# Side-chain swaps in a minibinder against a DUF2087 domain-containing protein

Target, a DUF2087 domain-containing protein from Fusibacter ferrireducens (possibly one domain of it): MQQGIERFLDEEGKLKLWPAKKAVQEQIYAHLAQKFTPGRDYTEHEVNAILASWHTFGDLFLLRRGLIESGWLLRERNGSRYWRNPERNEEQA

Starting minibinder, 87 residues: NEEEEEEIEELDADKRDKEAEKIFREYMRIVEEKLRNSDDIEEIIAEFRKMLREFRDDIKRRFGVEYEFTDEIARAMAERFLRARNQ

Predicted structure:
């Protein structure tokens, strides 16, 4: 369904390029969010490991911040805990 | 008893991440300049791997911020760098 992001992914579904258009960026955030299990808490290290497994250009903080700003992930202000935003789980409900 | 205000609050992950992003881009600029005359993919991969390790250690030391990368990331960055520079 989200065919518009294919050119930014490699054969394994890892993000290899960062798009300029914000609408495409939102689709990428949704794609990355699916790598996190709703209802589970993650440490920052676990979030980083997941993101490191799903992109290939090294700018981890761009991706993590974007997931937070897009509202797909939530976190404690000090970064001690991350979790999927229940308000963005409508695909599963 | 007025203390100097630090530019980055230790408890604010958003501010720490923004600073880490800026530092990452500076590390990228430096490694790319170092490699401007290299055509050896294995050298370029090794230098990106080293840069990522140094960046990780630097931001952990400065802000307590964790960074993670894989060898695949270092390799992909090196390949992208060489491809872009050759044309």
């Amino acid at each position: 369904m989200q065919q518009g992001i294919e050119r930014f992914l490699d054969e394994e579904g890892k993000l290899k390029l960062w798009p300029a258009k914000k609408a495409v960026q939102e689709q990428i955030y949704a794609h990355l969010a699916q790598k996190f299990t709703p209802g589970r808490d993650y440490t920052e290290h676990e979030v980083n490991a997941i993101l490191a497994s799903w992109h290939t250009f090294g700018d981890l903080f761009l991706l993590r911040r974007g997931l937070i700003e897009s509202g797909w992930l939530l976190r404690e202000r000090n970064g001690s805990r991350y979790w999927r935003n229940p308000e963005r789980n409508e695909e599963q409900a | 008893n007025e203390e100097e205000e630090e530019e980055i609050e230790e408890l604010d992950a958003d501010k720490r991440d923004k600073e880490a992003e800026k530092i990452f881009r500076e590390y990228m600029r430096i490694v790319e300049e170092k490699l401007r005359n290299s055509d050896d993919i294995e050298e370029i991969i090794a230098e990106f791997r080293k840069m990522l390790r140094e960046f990780r250690d630097d931001i952990k030391r400065r802000f307590g911020v964790e960074y993670e990368f894989t060898d695949e990331i270092a390799r992909a960055m090196a390949e992208r760098f060489l491809r872009a520079r050759n044309q």

The site includes the target's helical stretch from E44 to A52, a loop from H55 to D59, and the helix bearing F61, L62, R64 and R65, with R75 and R77 nearby. The binder faces it mainly with helix 1, helix 3 and the loop preceding helix 3.

All structures and binding effects described here are model predictions, and experiments might show something different. Each variant makes one swap in the template, the best design so far, and is compared with it.

## E to K at position 21

In the binder's helix 1, E21 lies against target F61 and L62 and forms a salt bridge with target R65. The lysine variant is expected to be a weaker binder. K21 only grazes target D59, F61 and L62, and forms no salt bridge. Losing both the ion pair and close packing probably explains the decline, and E21 stays.

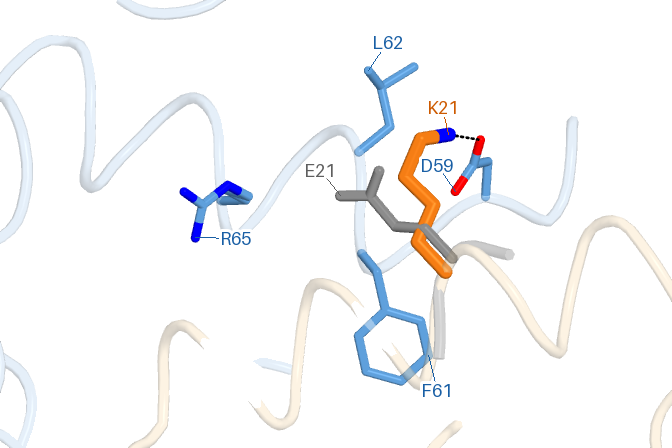
E to K at position 21 beside target D59, F61, L62 and R65, with the old side chain in gray, the new one in orange and target residues in blue. The close-ups each come from a single predicted structure, whose polar contacts are dashed; only those that persist from model to model count as bonds in the text.

## M to L at position 77

Binder M77, in helix 3, rests on target F57. With leucine here, predicted affinity is essentially unchanged. L77 meets the same ring, suggesting that either hydrophobic side chain can cover it. The template keeps methionine.

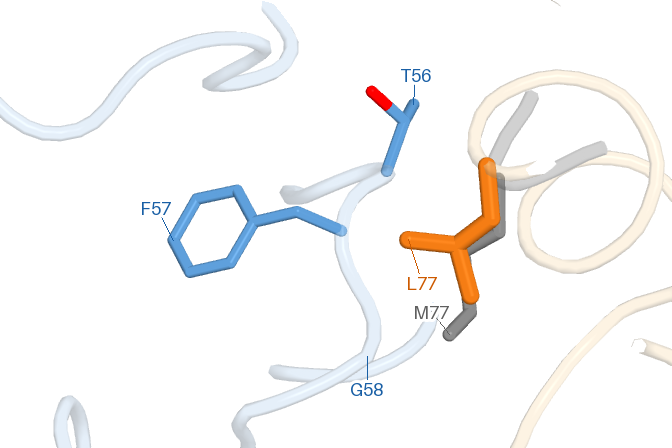
M to L at position 77, with target T56, F57 and G58.

## F to M at position 24

The ring of binder F24, in helix 1, lies over target G58 and D59. This swap is predicted to weaken binding and is dropped. M24 makes only a glancing contact with G58. Glycine leaves its backbone exposed, and a flat ring probably covers that surface better than a narrow, flexible chain.

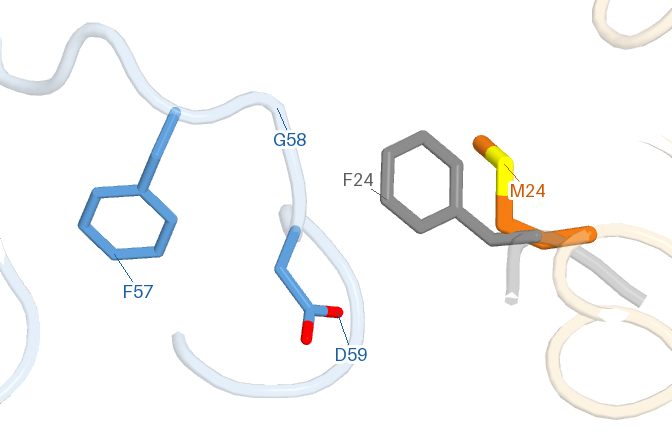
F to M at position 24, with target F57, G58 and D59.

## Y to L at position 67

From the loop before helix 3, binder Y67 hydrogen-bonds to the backbone of target G58 and packs against target L60 and F61. The leucine variant underperforms in silico. L67 holds on to F61 alone, and neighboring binder residues E66 and E68 lose contact with target N48. Tyrosine, which is retained, seems to anchor the loop by combining a broad ring with a hydrogen-bonding tip.

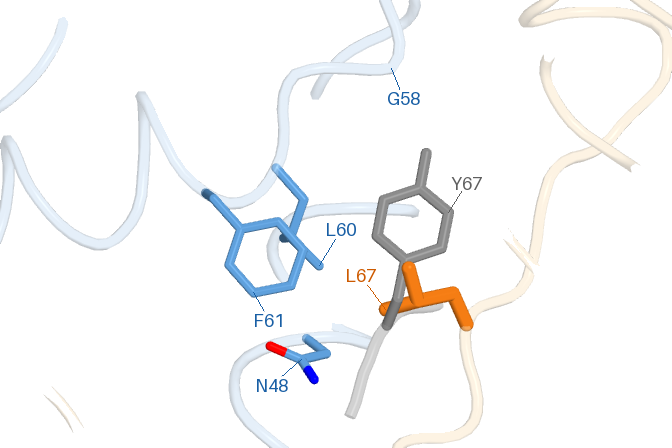
Y to L at position 67, with target N48, G58, L60 and F61.

## E to M at position 9

Binder E9, in the loop before helix 1, forms a salt bridge with target R77. Methionine leaves predicted binding about where it was, and the template stands. M9 has no stable contact with the target. The lost ion pair may be dispensable because binder D12 also pairs with R77.

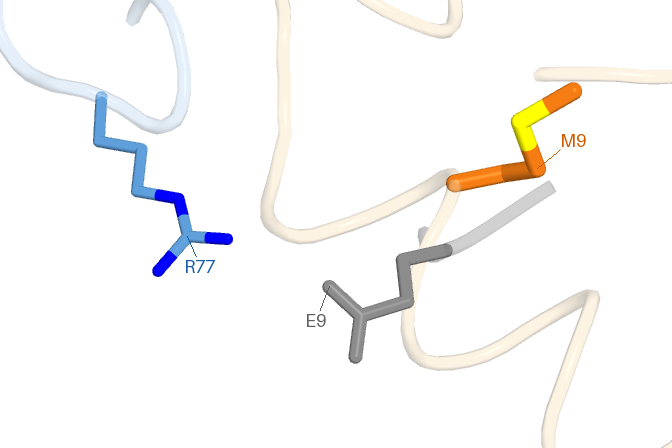
E to M at position 9, with target R77.

## D to R at position 14

Binder D14, early in helix 1, sits near the similarly charged target E69. The arginine variant performs on a par with the template in silico and is not adopted. R14 merely brushes target R75. Removing the pairing of like charges brings no evident benefit, perhaps because water already screens it.

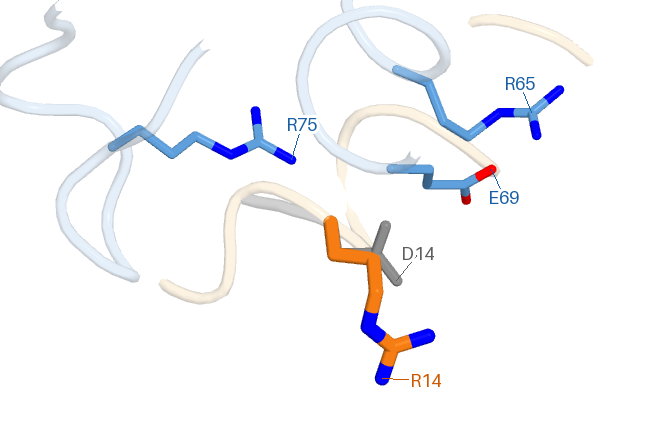
D to R at position 14, with target R65, E69 and R75.

## E to F at position 21

Binder E21 still packs against target F61 and L62 and pairs with target R65. Predicted affinity falls when phenylalanine takes its place. F21 preserves the packing but cannot form a salt bridge, and binder K18 loses its contact with R65. Hydrophobic contact alone appears insufficient at this position, so glutamate remains.

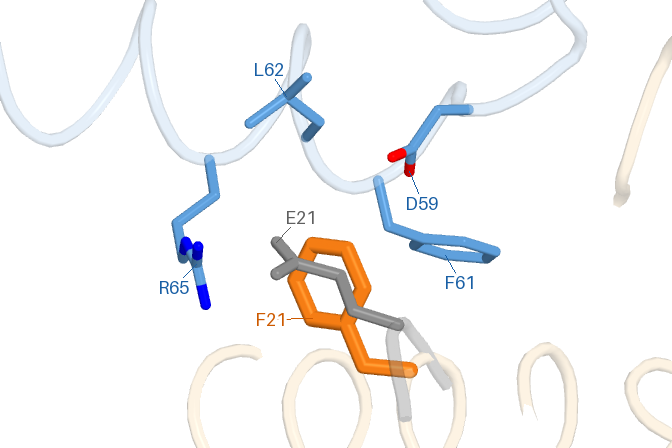
E to F at position 21, with target D59, F61, L62 and R65.

## I to E at position 30

Binder I30, farther along helix 1, makes no persistent contact with the target. The swap has no appreciable effect on predicted binding and is set aside. E30 also stays clear of the target, which likely explains why so different a side chain is tolerated.

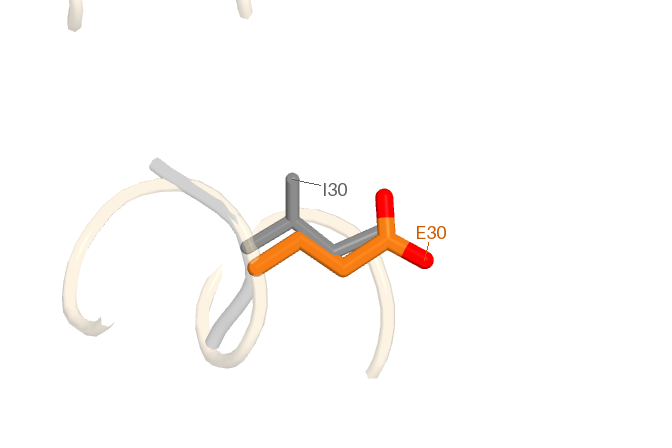
I to E at position 30, with no target residue near enough to be drawn.

## K to L at position 18

In helix 1, binder K18 leans on target R65. The leucine variant is expected to bind about as well as the template, which keeps lysine. L18 leans on the same arginine, so the contact probably depends more on the hydrocarbon part of the side chain than on its charge.

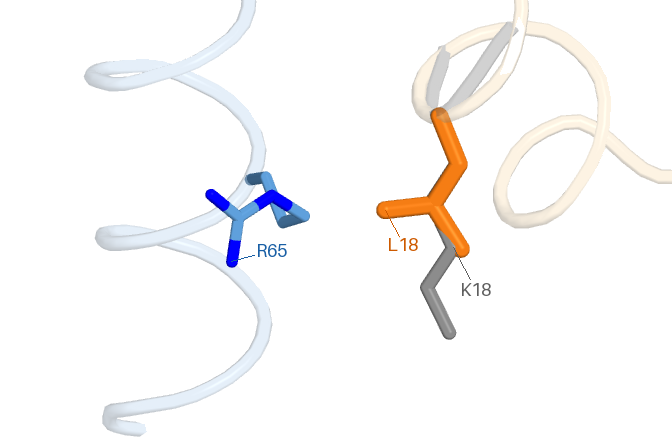
K to L at position 18, with target R65.

## D to E at position 17

Binder D17, in helix 1, forms salt bridges with target R64 and R75, touches target F61 and lies near the acidic target E44. Lengthening it to glutamate is predicted to weaken binding. E17 keeps both salt bridges but packs against R64 instead of F61, while binder F24 shifts from target G58 and D59 onto F61. The extra methylene may preserve the ion pairs only by displacing helix 1, and aspartate stays.

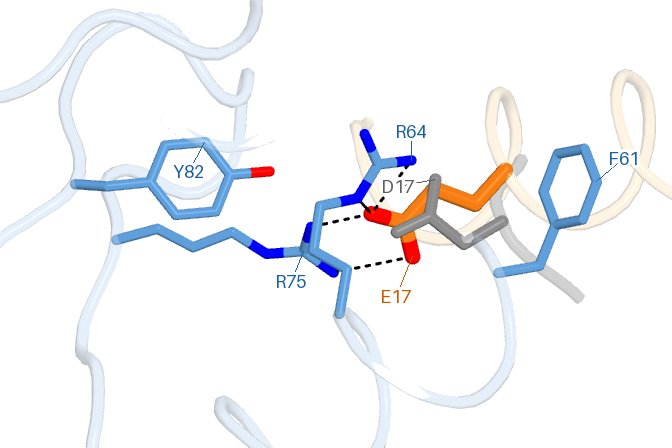
D to E at position 17, with target F61, R64, R75 and Y82.

## E to R at position 21

The template's E21 again supplies packing against target F61 and L62 and a salt bridge to target R65. With arginine, predicted affinity rises, and this variant becomes the template. R21 maintains the packing and forms a salt bridge with target D59, despite lying near the positive R65. Binder D17 also gains contact with R65.

Positive charge alone cannot explain the gain, given the result with lysine. Arginine's long chain and flat guanidinium group probably let it pair with D59 while covering the hydrophobic patch, a combination that neither lysine nor phenylalanine achieves.

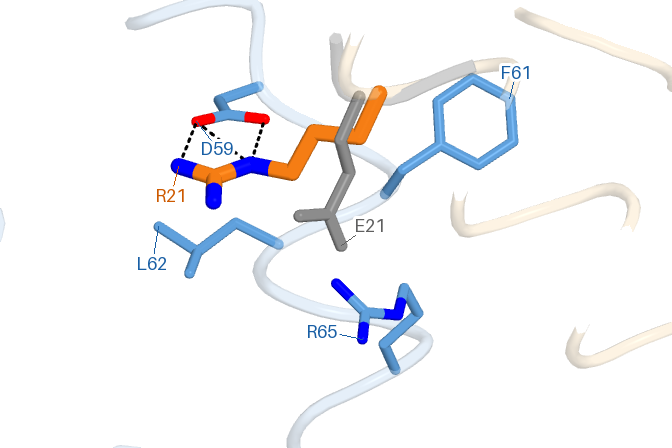
E to R at position 21, with target D59, F61, L62 and R65.

## F to M at position 24, alongside R21

In the updated template, binder F24 still covers target G58 and D59. The methionine variant is expected to be a much weaker binder and is discarded. As before, M24 hardly reaches G58, and binder D17 now loses its contact with target R65. The penalty in both backgrounds supports a role for the ring, which may also help seat R21 against D59.

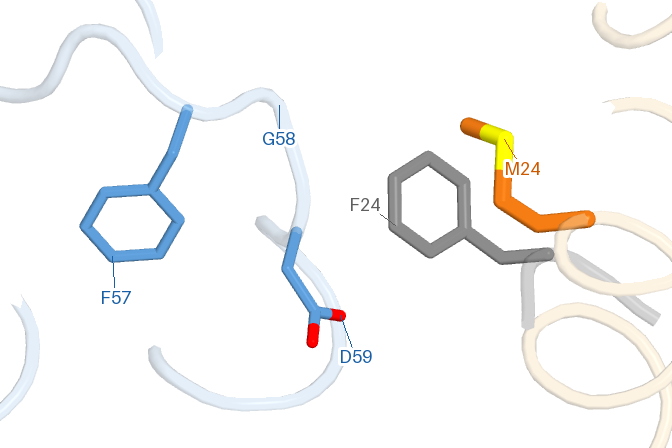
F to M at position 24 in the R21 template, with target F57, G58 and D59.

## D to N at position 17

Binder D17 now touches target F61 and R65, pairs with target R64 and R75, and remains near target E44. Predicted affinity falls sharply with asparagine, so D17 is kept. The variant cannot be placed on the target with confidence, leaving no new contacts to interpret. Since asparagine is similar in size but neutral, the lost charge is the likely cause. Together with the glutamate result, this suggests that both charge and length matter here.

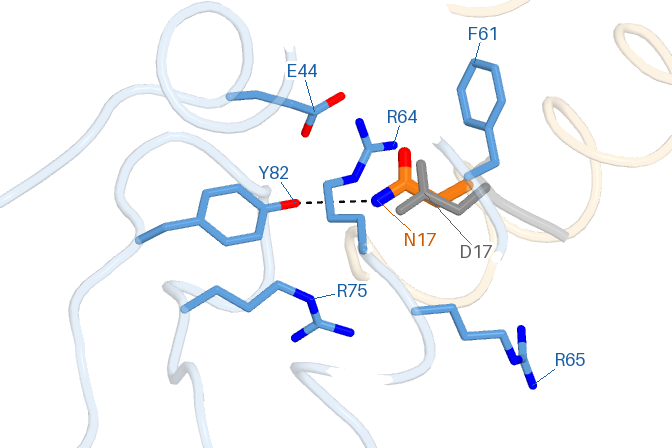
D to N at position 17, with target E44, F61, R64, R65, R75 and Y82.

## V to E at position 65

Binder V65, in the loop before helix 3, touches only target F61. The glutamate variant outperforms the template in silico and replaces it. E65 retains the F61 contact, hydrogen-bonds to target N48 and forms a salt bridge with target R64. It also lies against the like-charged target E44, which gains a salt bridge with binder R16. Glutamate appears to reach polar partners that valine cannot engage, outweighing the nearby negative charge.

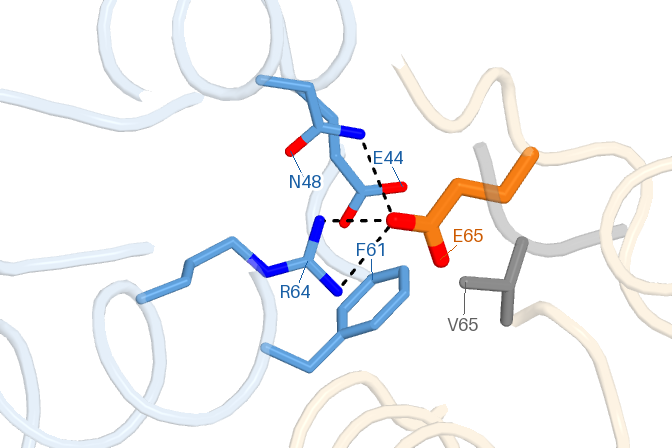
V to E at position 65, with target E44, N48, F61 and R64.

## E to L at position 66

In the same loop, binder E66 rests against target H45 and makes a backbone hydrogen bond to target N48. The swap is predicted to weaken binding greatly and is not carried forward. L66 keeps the hydrogen bond but contacts target F61 instead of H45. Binder R16 loses its hydrogen bond to the backbone of target N78, and binder D17 leaves target R65. Leucine may draw the loop toward F61 and unsettle the wider interface, though the contacts do not fully explain so large an effect.

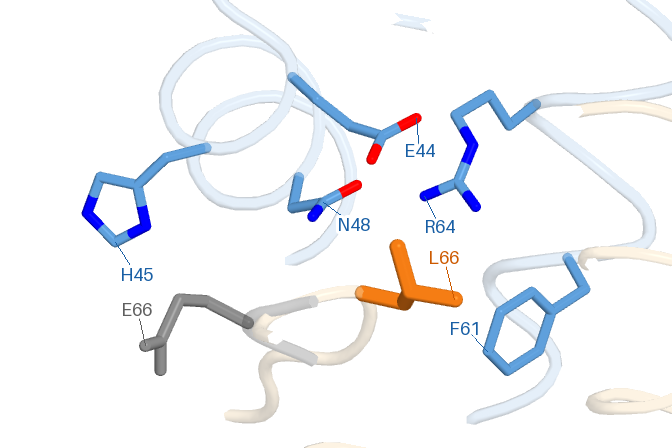
E to L at position 66, with target E44, H45, N48, F61 and R64.

## E to P at position 68

Binder E68, also in this loop, hydrogen-bonds to target H45 and packs against target H45, N48 and A49. Predicted affinity holds roughly steady with proline, and the template is unchanged. P68 gives up the hydrogen bond and settles against target N48, A52 and L60. The new nonpolar packing may offset the lost polar contact.

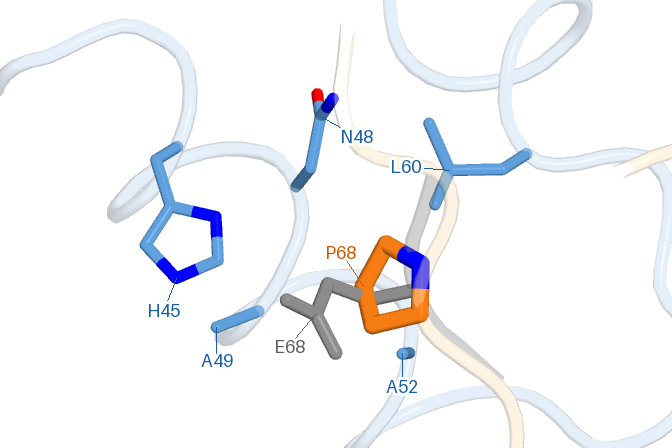
E to P at position 68, with target H45, N48, A49, A52 and L60.

## Final design and the target's preferences

The best design carries two swaps, E to R at position 21 and V to E at position 65. It has a confidently modelled interface and is expected to be a much stronger binder than the starting design.

Final sequence: NEEEEEEIEELDADKRDKEARKIFREYMRIVEEKLRNSDDIEEIIAEFRKMLREFRDDIKRRFGEEYEFTDEIARAMAERFLRARNQ

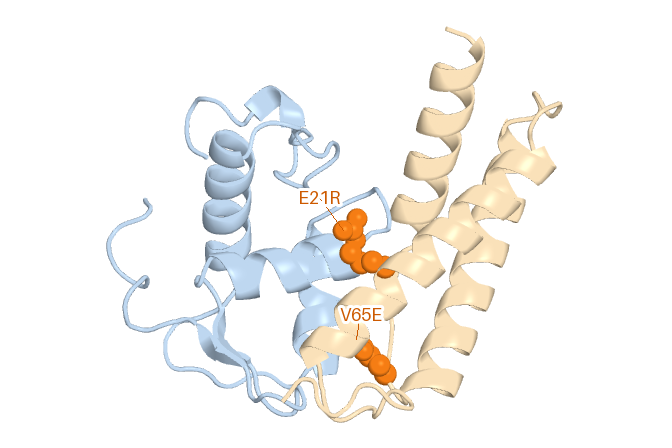
The whole final complex, with the target in pale blue, the binder in pale orange and the side chains that differ from the start as orange spheres.

The predictions favor a binder that surrounds target F61 with packing while pairing with the charges around it. Binder position 17 calls for a short acidic side chain, aspartate, facing target R64 and R75. Position 21 does best with arginine, which reaches target D59 while covering F61 and L62, and position 65 with glutamate, which engages target N48 and R64. The aromatic residues F24 and Y67 suit the target surface around G58, and glutamate at position 66 suits the edge by target H45.

Binder positions 9, 14, 18, 30, 68 and 77 each tolerate the swap tried, without predicted gain. The predictions argue against lengthening or neutralizing D17, replacing the rings at positions 24 and 67 with aliphatic chains, placing lysine at position 21, and trading the charged side chains at positions 21 and 66 for hydrophobic ones.